Client: The target is a glycosyltransferase family 1 protein from Escherichia coli, possibly just one domain of it.

Its sequence is: MGKNIVVISAVNFTTGGPFKTVLKNVLTATKDRAECKFIALVHSSAELMELFPWVEFIEYPEVKSSWVKRLYFEYITCNRLSKVIKATHWVCLHDITANVSVPYRFVYCHNPAPFYKYLSYRDIIGEPKFYLFYLFYGLLYNINIKKNTAVFVQQQWLKKEFEKKYKLKNVVVSRPEDICPFESDEQKFGKK

The starting design, an 86-residue minibinder, is: SDEEFEELFKPHFEFYGVKSPEEQKEMIKEFREFVDNMLELRDKNPRFRELYDKIFGNGGDIDSDEFNEFMELLFRYIEEKQEENQ

Folding the sequences together gives this model.
Amino acid sequence: MGKNIVVISAVNFTTGGPFKTVLKNVLTATKDRAECKFIALVHSSAELMELFPWVEFIEYPEVKSSWVKRLYFEYITCNRLSKVIKATHWVCLHDITANVSVPYRFVYCHNPAPFYKYLSYRDIIGEPKFYLFYLFYGLLYNINIKKNTAVFVQQQWLKKEFEKKYKLKNVVVSRPEDICPFESDEQKFGKK
Amino acid sequence: SDEEFEELFKPHFEFYGVKSPEEQKEMIKEFREFVDNMLELRDKNPRFRELYDKIFGNGGDIDSDEFNEFMELLFRYIEEKQEENQ
């Protein structure tokens, strides 16, 4: 009925490296998709606006350096925004599935930290706040990940680990030098 | 301690590009305040305590709607305290 409204969340991407490349690849893939309106949630839009003038940008410069503001963003701000703009697709590029009400939801997971075993039993016994922190982080990756239409990772070993740990069947490998997987994933952007 | 906390979460800081020691200390301070607010609210709000116990008492046996309610209650409390301090 209406036009697809696709939100791309990348508020932690401010510097070079693989994160900047992923964001630029995703934004490049939005070109010439007249059936979609694209809204990007970013730290800073100054450089991106000139490269991607067809994308509407909303800046959240305070989120990157404040862990608590990042949680508020993901759970409160994004929830309200998705309802106000009636977003149809939500694409999160930075590991945590946002708390949004949309038909099609996607997450791009880069951080292998959930699979590193760095919990110390000494930390658990000696400091209750470390236990709360550790358990809370585990829930952030777990609690909403199954709600995604697809989960994107950069490497095959991450695909296998995510499928095993979270019992997922919808993990897709998308490498940094191969931007076509985002363009060809019609489920990511819905029909038409 | 702050040093133990930094070591535990160093991979997250490096992965997300938080490189300044001052920025890392600020994030750790914010997290400690977040946890303190959580524990305060647990003692004051029976519904929040119920949700807290599902998260931490039962090894994370909480559904996503309940977790979202937990987060909403907590952030309302934090906002209330910030308004009171003004």
């Amino acid at each position: 009925m209406g036009k697809n409204i696709v939100v791309i969340s990348a508020v932690n991407f401010t510097t070079g490296g693989p994160f900047k490349t992923v964001l630029k690849n995703v934004l490049t893939a939005t070109k010439d998709r007249a059936e979609c309106k694209f809204i990007a949630l970013v730290h800073s839009s100054a450089e991106l606006m000139e490269l991607f003038p067809w994308v509407e940008f909303i800046e959240y410069p305070e989120v990157k350096s404040s862990w608590v503001k990042r949680l508020y963003f993901e759970y409160i701000t994004c929830n309200r925004l998705s309802k106000v703009i009636k977003a149809t697709h939500w694409v999160c590029l930075h590991d945590i599935t946002a708390n949004v009400s949309v038909p099609y939801r996607f997450v791009y997971c880069h951080n292998p930290a959930p699979f590193y075993k760095y919990l110390s039993y000494r930390d658990i016994i000696g400091e209750p706040k470390f236990y709360l922190f550790y358990l809370f982080y585990g829930l952030l990756y777990n609690i909403n990940i199954k709600k995604n239409t697809a989960v994107f990772v950069q490497q095959q070993w991450l695909k296998k680990e995510f499928e095993k740990k979270y019992k997922l069947k919808n993990v897709v490998v998308s490498r940094p030098e191969d931007i076509c997987p985002f363009e060809s994933d019609e489920q990511k952007f819905g029909k038409k | 301690s702050d040093e133990e906390f930094e070591e535990l979460f160093k991979p997250h800081f490096e992965f997300y590009g938080v490189k300044s020691p001052e920025e890392q200390k600020e994030m750790i301070k914010e997290f400690r305040e977040f946890v303190d607010n959580m524990l305060e609210l647990r003692d004051k709000n029976p519904r929040f305590r119920e949700l807290y116990d599902k998260i931490f008492g039962n090894g994370g046996d909480i559904d996503s709607d309940e977790f979202n309610e937990f987060m909403e209650l907590l952030f309302r409390y934090i906002e209330e305290k910030q308004e009171e301090n003004q």

What is the site like?

Consultant: It is mostly helical and rich in aromatic and aliphatic residues, including the target's W67, V68, L71, F130, F133 and F136, alongside charged ones such as R70 and K129. The binder faces it with four helices. Every structure and outcome here is computed, with nothing measured in a lab.

Client: How would mutating the binder's Y to H at position 16 and F to T at position 75 change the interaction?

Consultant: It is predicted to weaken it. In the template, meaning the best design so far, loop residue Y16 makes a backbone hydrogen bond to target K64, and F75 in helix 4 rests against target V68, L71, Y72 and I76. This candidate cannot be placed reliably, and neither mutation can be blamed alone.

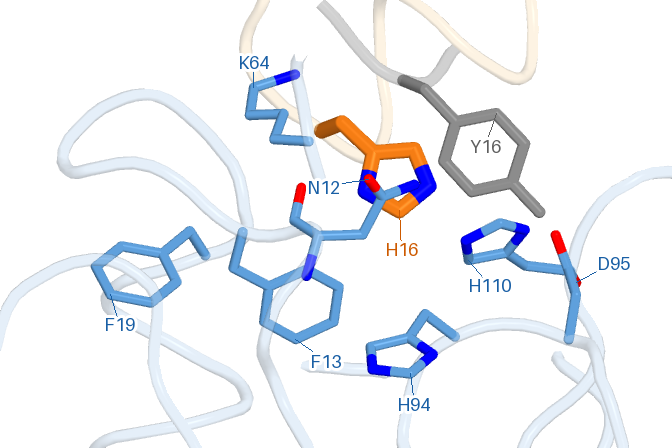
Y to H at position 16 near target K64, H94 and D95, with the old side chain gray, the new one orange and target residues blue. In every panel, a dashed line is a polar contact in that particular model; the text goes by what most predictions agree on, which may be fewer bonds.

Client: With E to L at position 30 and F to V at position 75, does the binder become less sticky?

Consultant: Yes, far less sticky in the prediction, with no dependable pose. Leucine cannot reproduce the hydrogen bond from E30 in helix 2 to target S66, and valine probably covers too little of the hydrophobic patch beneath binder F75.

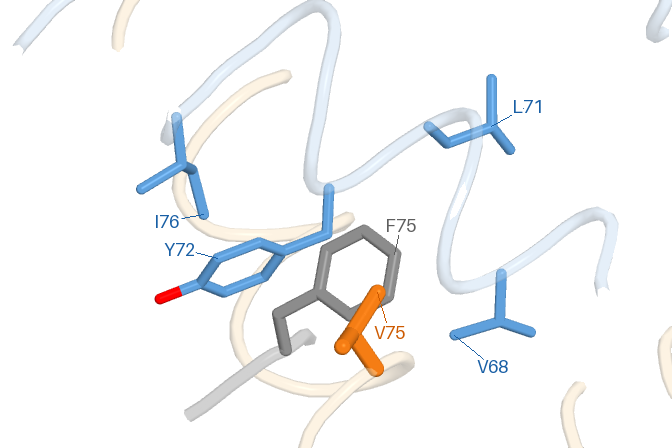
F to V at position 75, with target V68, L71, Y72 and I76.

Client: Is H to M at position 12, with F to I at position 56, bad news for binding?

Consultant: Neither good nor bad, as modelled, so the template stays. In helix 1, methionine lies against target Y137, which histidine only grazes. In helix 3, isoleucine keeps target L132 and trades L135 for Y131. Binder M38 gains target F136 while binder S64 loses its hydrogen bond to K147, so the changes may cancel.

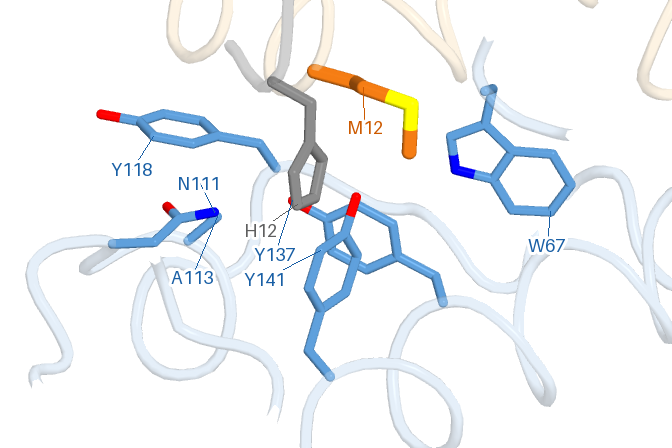
H to M at position 12, with target W67, Y137 and Y141.

Client: What would E to D at position 7 and H to E at position 12 do to the interaction?

Consultant: They are predicted to strengthen it, and this candidate becomes the template. Binder E12 forms a salt bridge with target R70 and a hydrogen bond to Y141, and binder F9 gains target W67. Position 7 has no steady contact either way, which makes E12 the likelier contributor, though the two are not separated.

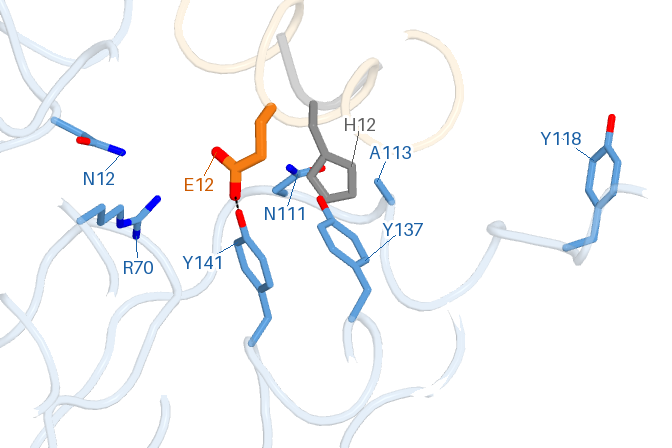
H to E at position 12, with target R70, Y137 and Y141.

Client: Does the binder lose stickiness with D to A at position 36 and E to V at position 79?

Consultant: Yes, it is expected to. D36 in helix 2 forms a salt bridge with target K129, and E79 in helix 4 hydrogen-bonds to target Y72. Their nonpolar replacements hold no steady contact, so either lost polar link could be responsible.

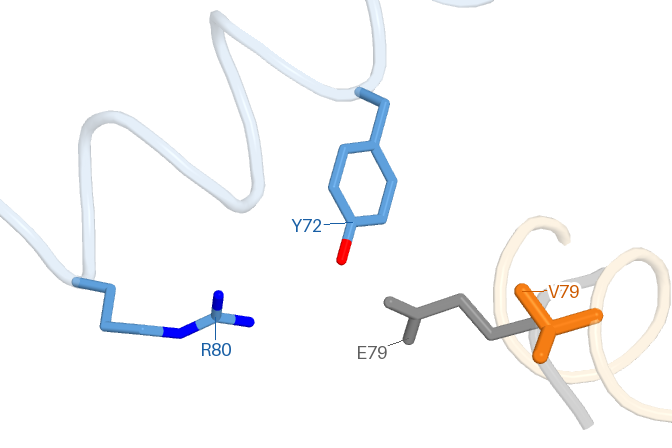
E to V at position 79, with target Y72 and R80.

Client: Are E to I at position 30 and F to M at position 67 bad news?

Consultant: Yes, very bad for predicted binding, and the pose becomes uncertain. Isoleucine cannot supply the hydrogen bond to target S66. F67 in helix 4 sits among target Y75, F136, L140 and I143, where a flexible methionine may substitute poorly for a flat ring.

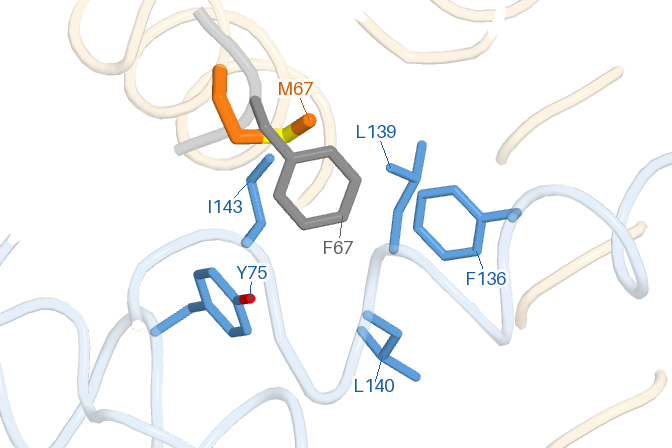
F to M at position 67, laid onto the template's pose, with target Y75, F136, L140 and I143.

Client: How would F to W at position 15 and G to L at position 60 affect the interaction?

Consultant: The prediction is that they likely wouldn't change it. In helix 1, tryptophan keeps phenylalanine's contacts with target F19, H110 and N111 and adds a hydrogen bond to D95. Loop position 60 goes from brushing target L139 to leaning on L135. The added contacts bring no clear benefit, and neither mutation is kept.

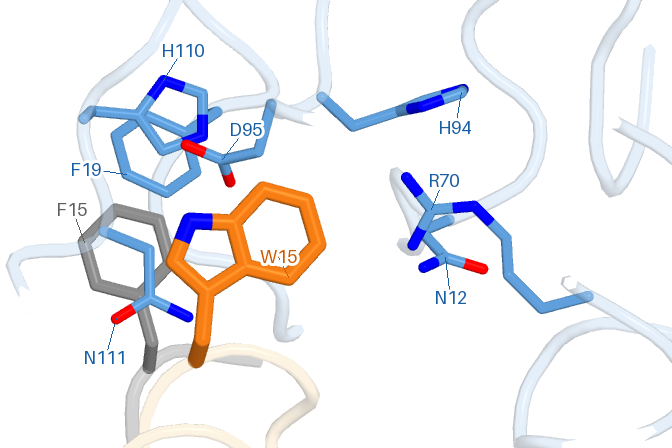
F to W at position 15, with target F19, D95, H110 and N111.

Client: With S to N at position 1 and E to F at position 30, is the binder less sticky?

Consultant: Yes, much less, as computed, and it finds no convincing placement. Binder S1 only skims target E127, whereas E30 hydrogen-bonds to target S66. Each hydrophobic replacement of E30 has now fared badly, which suggests a need for its polar group, although each comes with another mutation.

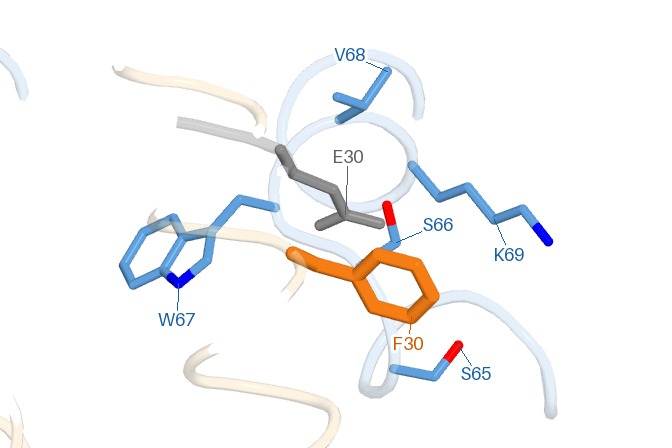
E to F at position 30, with target S66, W67 and V68.

Client: Is it bad news to change E to V at position 12 and I to R at position 55?

Consultant: No, predicted binding is about level, and the template stays. Valine gives up the links to target R70 and Y141 and just grazes Y137, while arginine in helix 3 loses isoleucine's contact with target L139. The contacts don't explain this tolerance, but the E12 salt bridge appears dispensable.

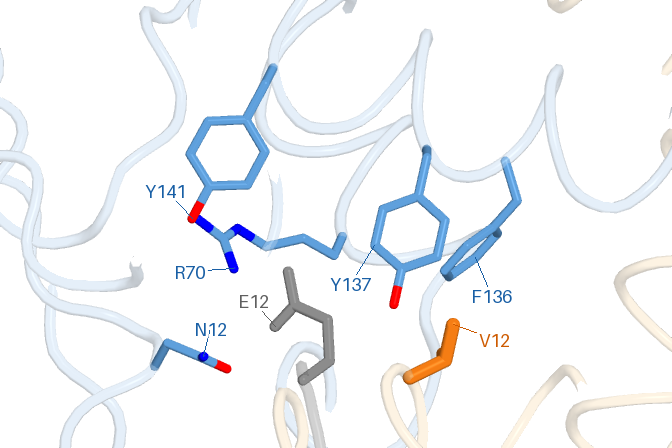
E to V at position 12, with target R70, Y137 and Y141.

Client: How would the interaction respond to E to F at position 3 and F to D at position 75?

Consultant: It would weaken sharply, by the prediction, leaving no trustworthy pose. Binder E3 has no steady contact to lose. Aspartate at 75 would bring a charge against target V68, L71, Y72 and I76, and burying it there is probably costly.

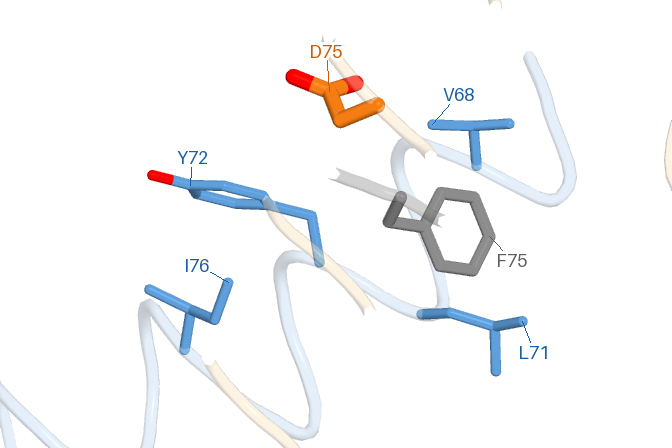
F to D at position 75, with target V68, L71, Y72 and I76.

Client: Do E to L at position 4 and F to A at position 15 make the binder less sticky?

Consultant: No, it is predicted to become stickier, and both enter the template. E4 in helix 1 touches target F130 but sits near the like charge of D123. Leucine fits against D123, E127 and F130, plausibly relieving that repulsion. Alanine gives up target F19, H110 and N111 and merely brushes N12, so a ring at 15 seems unnecessary.

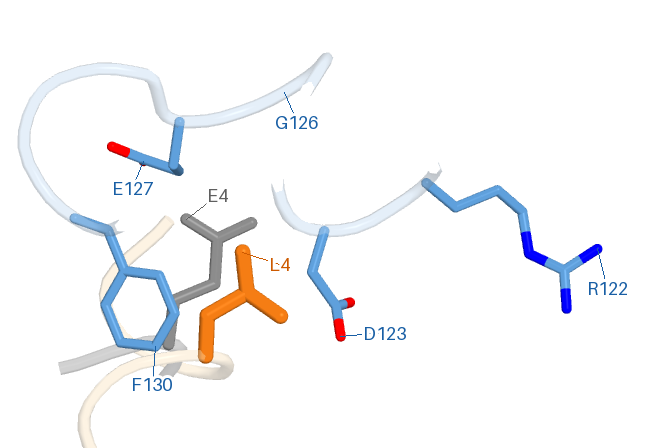
E to L at position 4, with target D123, E127 and F130.

Client: Would E to K at position 12 and F to N at position 67 be bad news?

Consultant: Yes, modelled binding falls steeply, with no reliable pose. In this template binder E12 hydrogen-bonds to target Y137, and lysine reverses its charge. Asparagine offers a small polar group to the hydrophobic pocket around binder F67. Either could hurt.

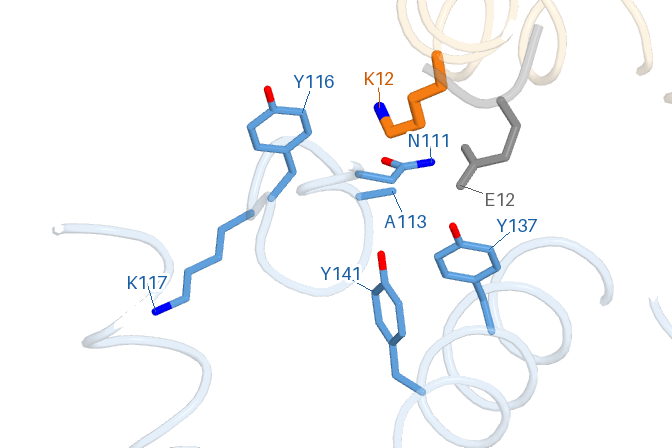
E to K at position 12, with target N111, Y137 and Y141.

Client: How would D to W at position 36 and F to V at position 75 change the interaction?

Consultant: They are expected to weaken it greatly, and the placement is again uncertain. Tryptophan cannot form the salt bridge to target K129, and valine probably cannot span target V68, L71 and Y72 as phenylalanine does.

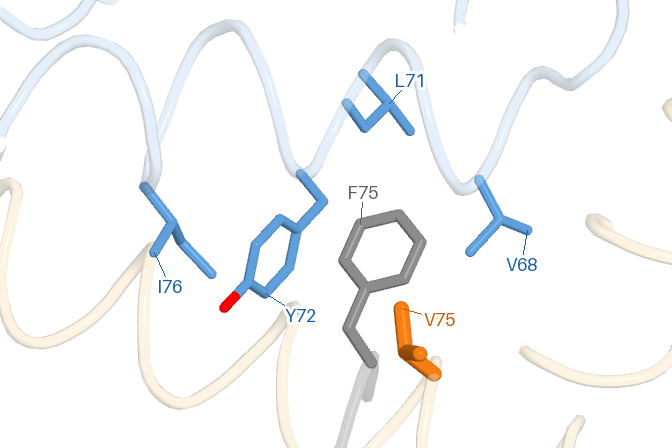
F to V at position 75, beside target V68, L71, Y72 and I76.

Client: Is the candidate with L to I at position 4 and F to D at position 67 less sticky?

Consultant: Yes, less sticky as modelled, and its pose shifts. Isoleucine retains target F130 but loses D123 and E127. Aspartate keeps only target I143, giving up Y75, F136, L139 and L140, consistent with a short, charged side chain suiting that pocket poorly.

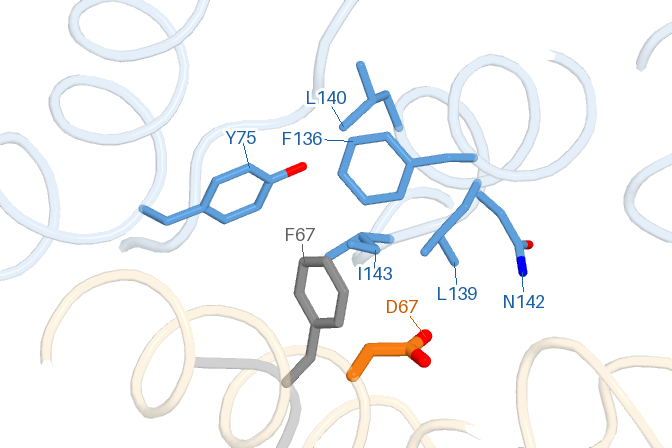
F to D at position 67, with target Y75, F136, L139, L140 and I143.

Client: Are F to Y at position 5 and A to S at position 15 bad news for binding?

Consultant: No, the prediction is good news, and this becomes the template. Tyrosine in helix 1 preserves the ring contacts with target F130 and F133. Serine makes a backbone hydrogen bond to target K64, where alanine hardly reaches N12. That bond may help, but the credit cannot be divided.

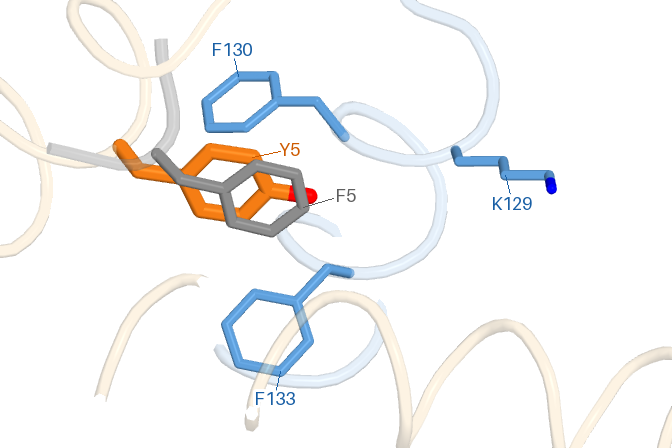
F to Y at position 5, with target K129, F130 and F133.

Client: What happens to the interaction with E to M at position 12 and F to W at position 67?

Consultant: It is predicted to weaken greatly. Methionine exchanges the hydrogen bond to target Y137 for nonpolar contact with W67, F133 and Y137. Tryptophan keeps target Y75, F136 and I143 but loses L139 and L140. Since methionine at 12 appears in an earlier neutral candidate, a poor fit of the larger ring is the likelier cause.

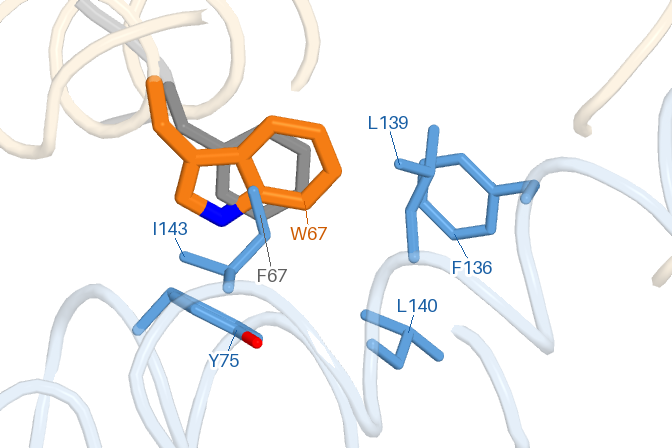
F to W at position 67, with target Y75, F136, L139, L140 and I143.

Client: With E to V at position 12 and F to N at position 34, does stickiness drop?

Consultant: Yes, the computed drop is large. F34 in helix 2 nestles against target W67, L71 and F136, while asparagine reaches only V68. Valine touches target W67 and Y137 without the hydrogen bond. It too is tolerated earlier, so suspicion falls mainly on losing F34.

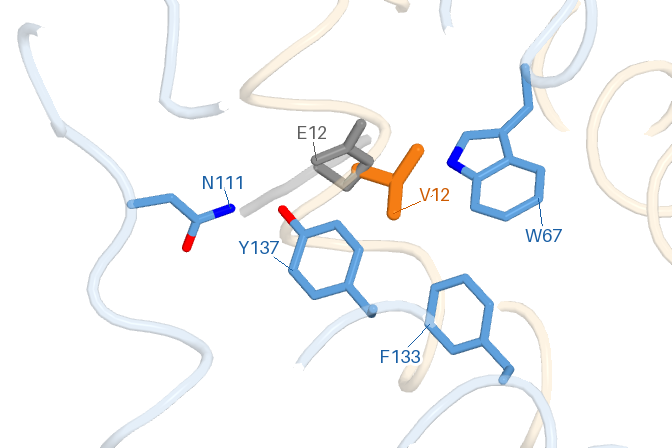
E to V at position 12, with target W67, F133 and Y137.

Client: Is F to I at position 31, with M to L at position 71, bad news?

Consultant: No, it's good news for predicted binding, and both are kept. Isoleucine in helix 2 maintains contact with target W67 and F133. Leucine in helix 4 keeps target F136 and swaps the target's L71 for Y75. Binder L8 and F9 gain aromatic neighbours while binder S15 loses its bond to target K64, so the benefit may come from a broader resettling.

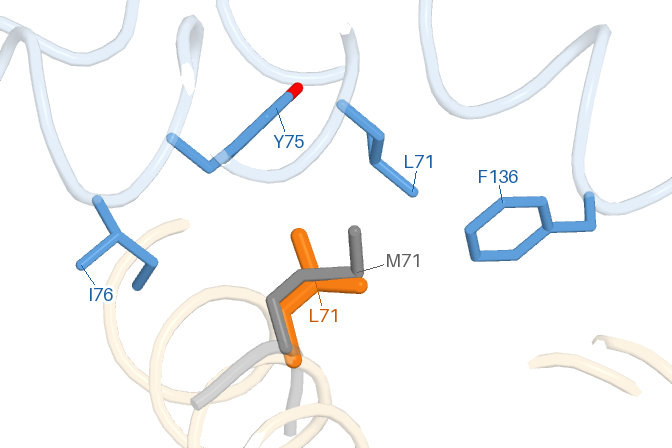
M to L at binder position 71, with target L71, Y75 and F136.

Client: Which design comes out best overall?

Consultant: That candidate, which is predicted to bind far better than the start. It carries L4, Y5, D7, E12, S15, I31 and L71.

Its sequence is: SDELYEDLFKPEFESYGVKSPEEQKEMIKEIREFVDNMLELRDKNPRFRELYDKIFGNGGDIDSDEFNEFLELLFRYIEEKQEENQ

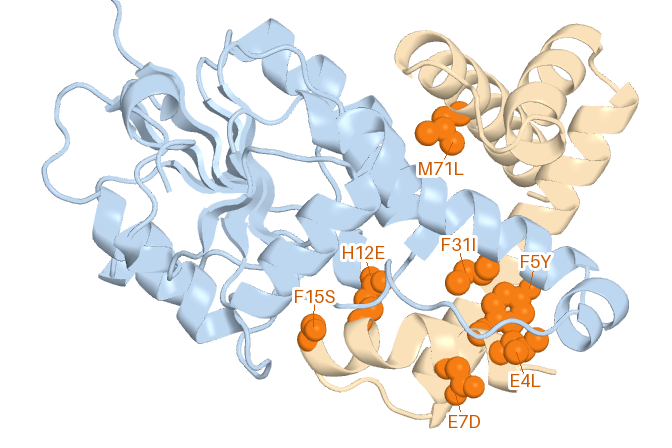
The whole final complex, with the target pale blue, the binder pale orange and side chains that differ from the start as orange spheres.

Client: So what does this target want from a binder?

Consultant: The predictions favor a core of phenylalanines: binder F34 against target W67, L71 and F136, binder F67 in the pocket of Y75, F136, L139, L140 and I143, and binder F75 over V68, L71, Y72 and I76. Aliphatic side chains suit binder positions 31 and 71. In helix 1 they favor leucine at 4 beside the target's acidic D123 and E127, an aromatic ring at 5 and a small residue at 15.

Around that core they favor polar anchors, with binder E30 bonding to target S66 and binder D36 pairing with target K129. Glutamate at 12 can reach target R70 and Y137, though that position is more forgiving.

They argue against shrinking the core phenylalanines or making them polar, enlarging 67 to tryptophan, and putting hydrophobic residues at 30 or 36. Because the mutations come in pairs, each of these preferences remains an inference.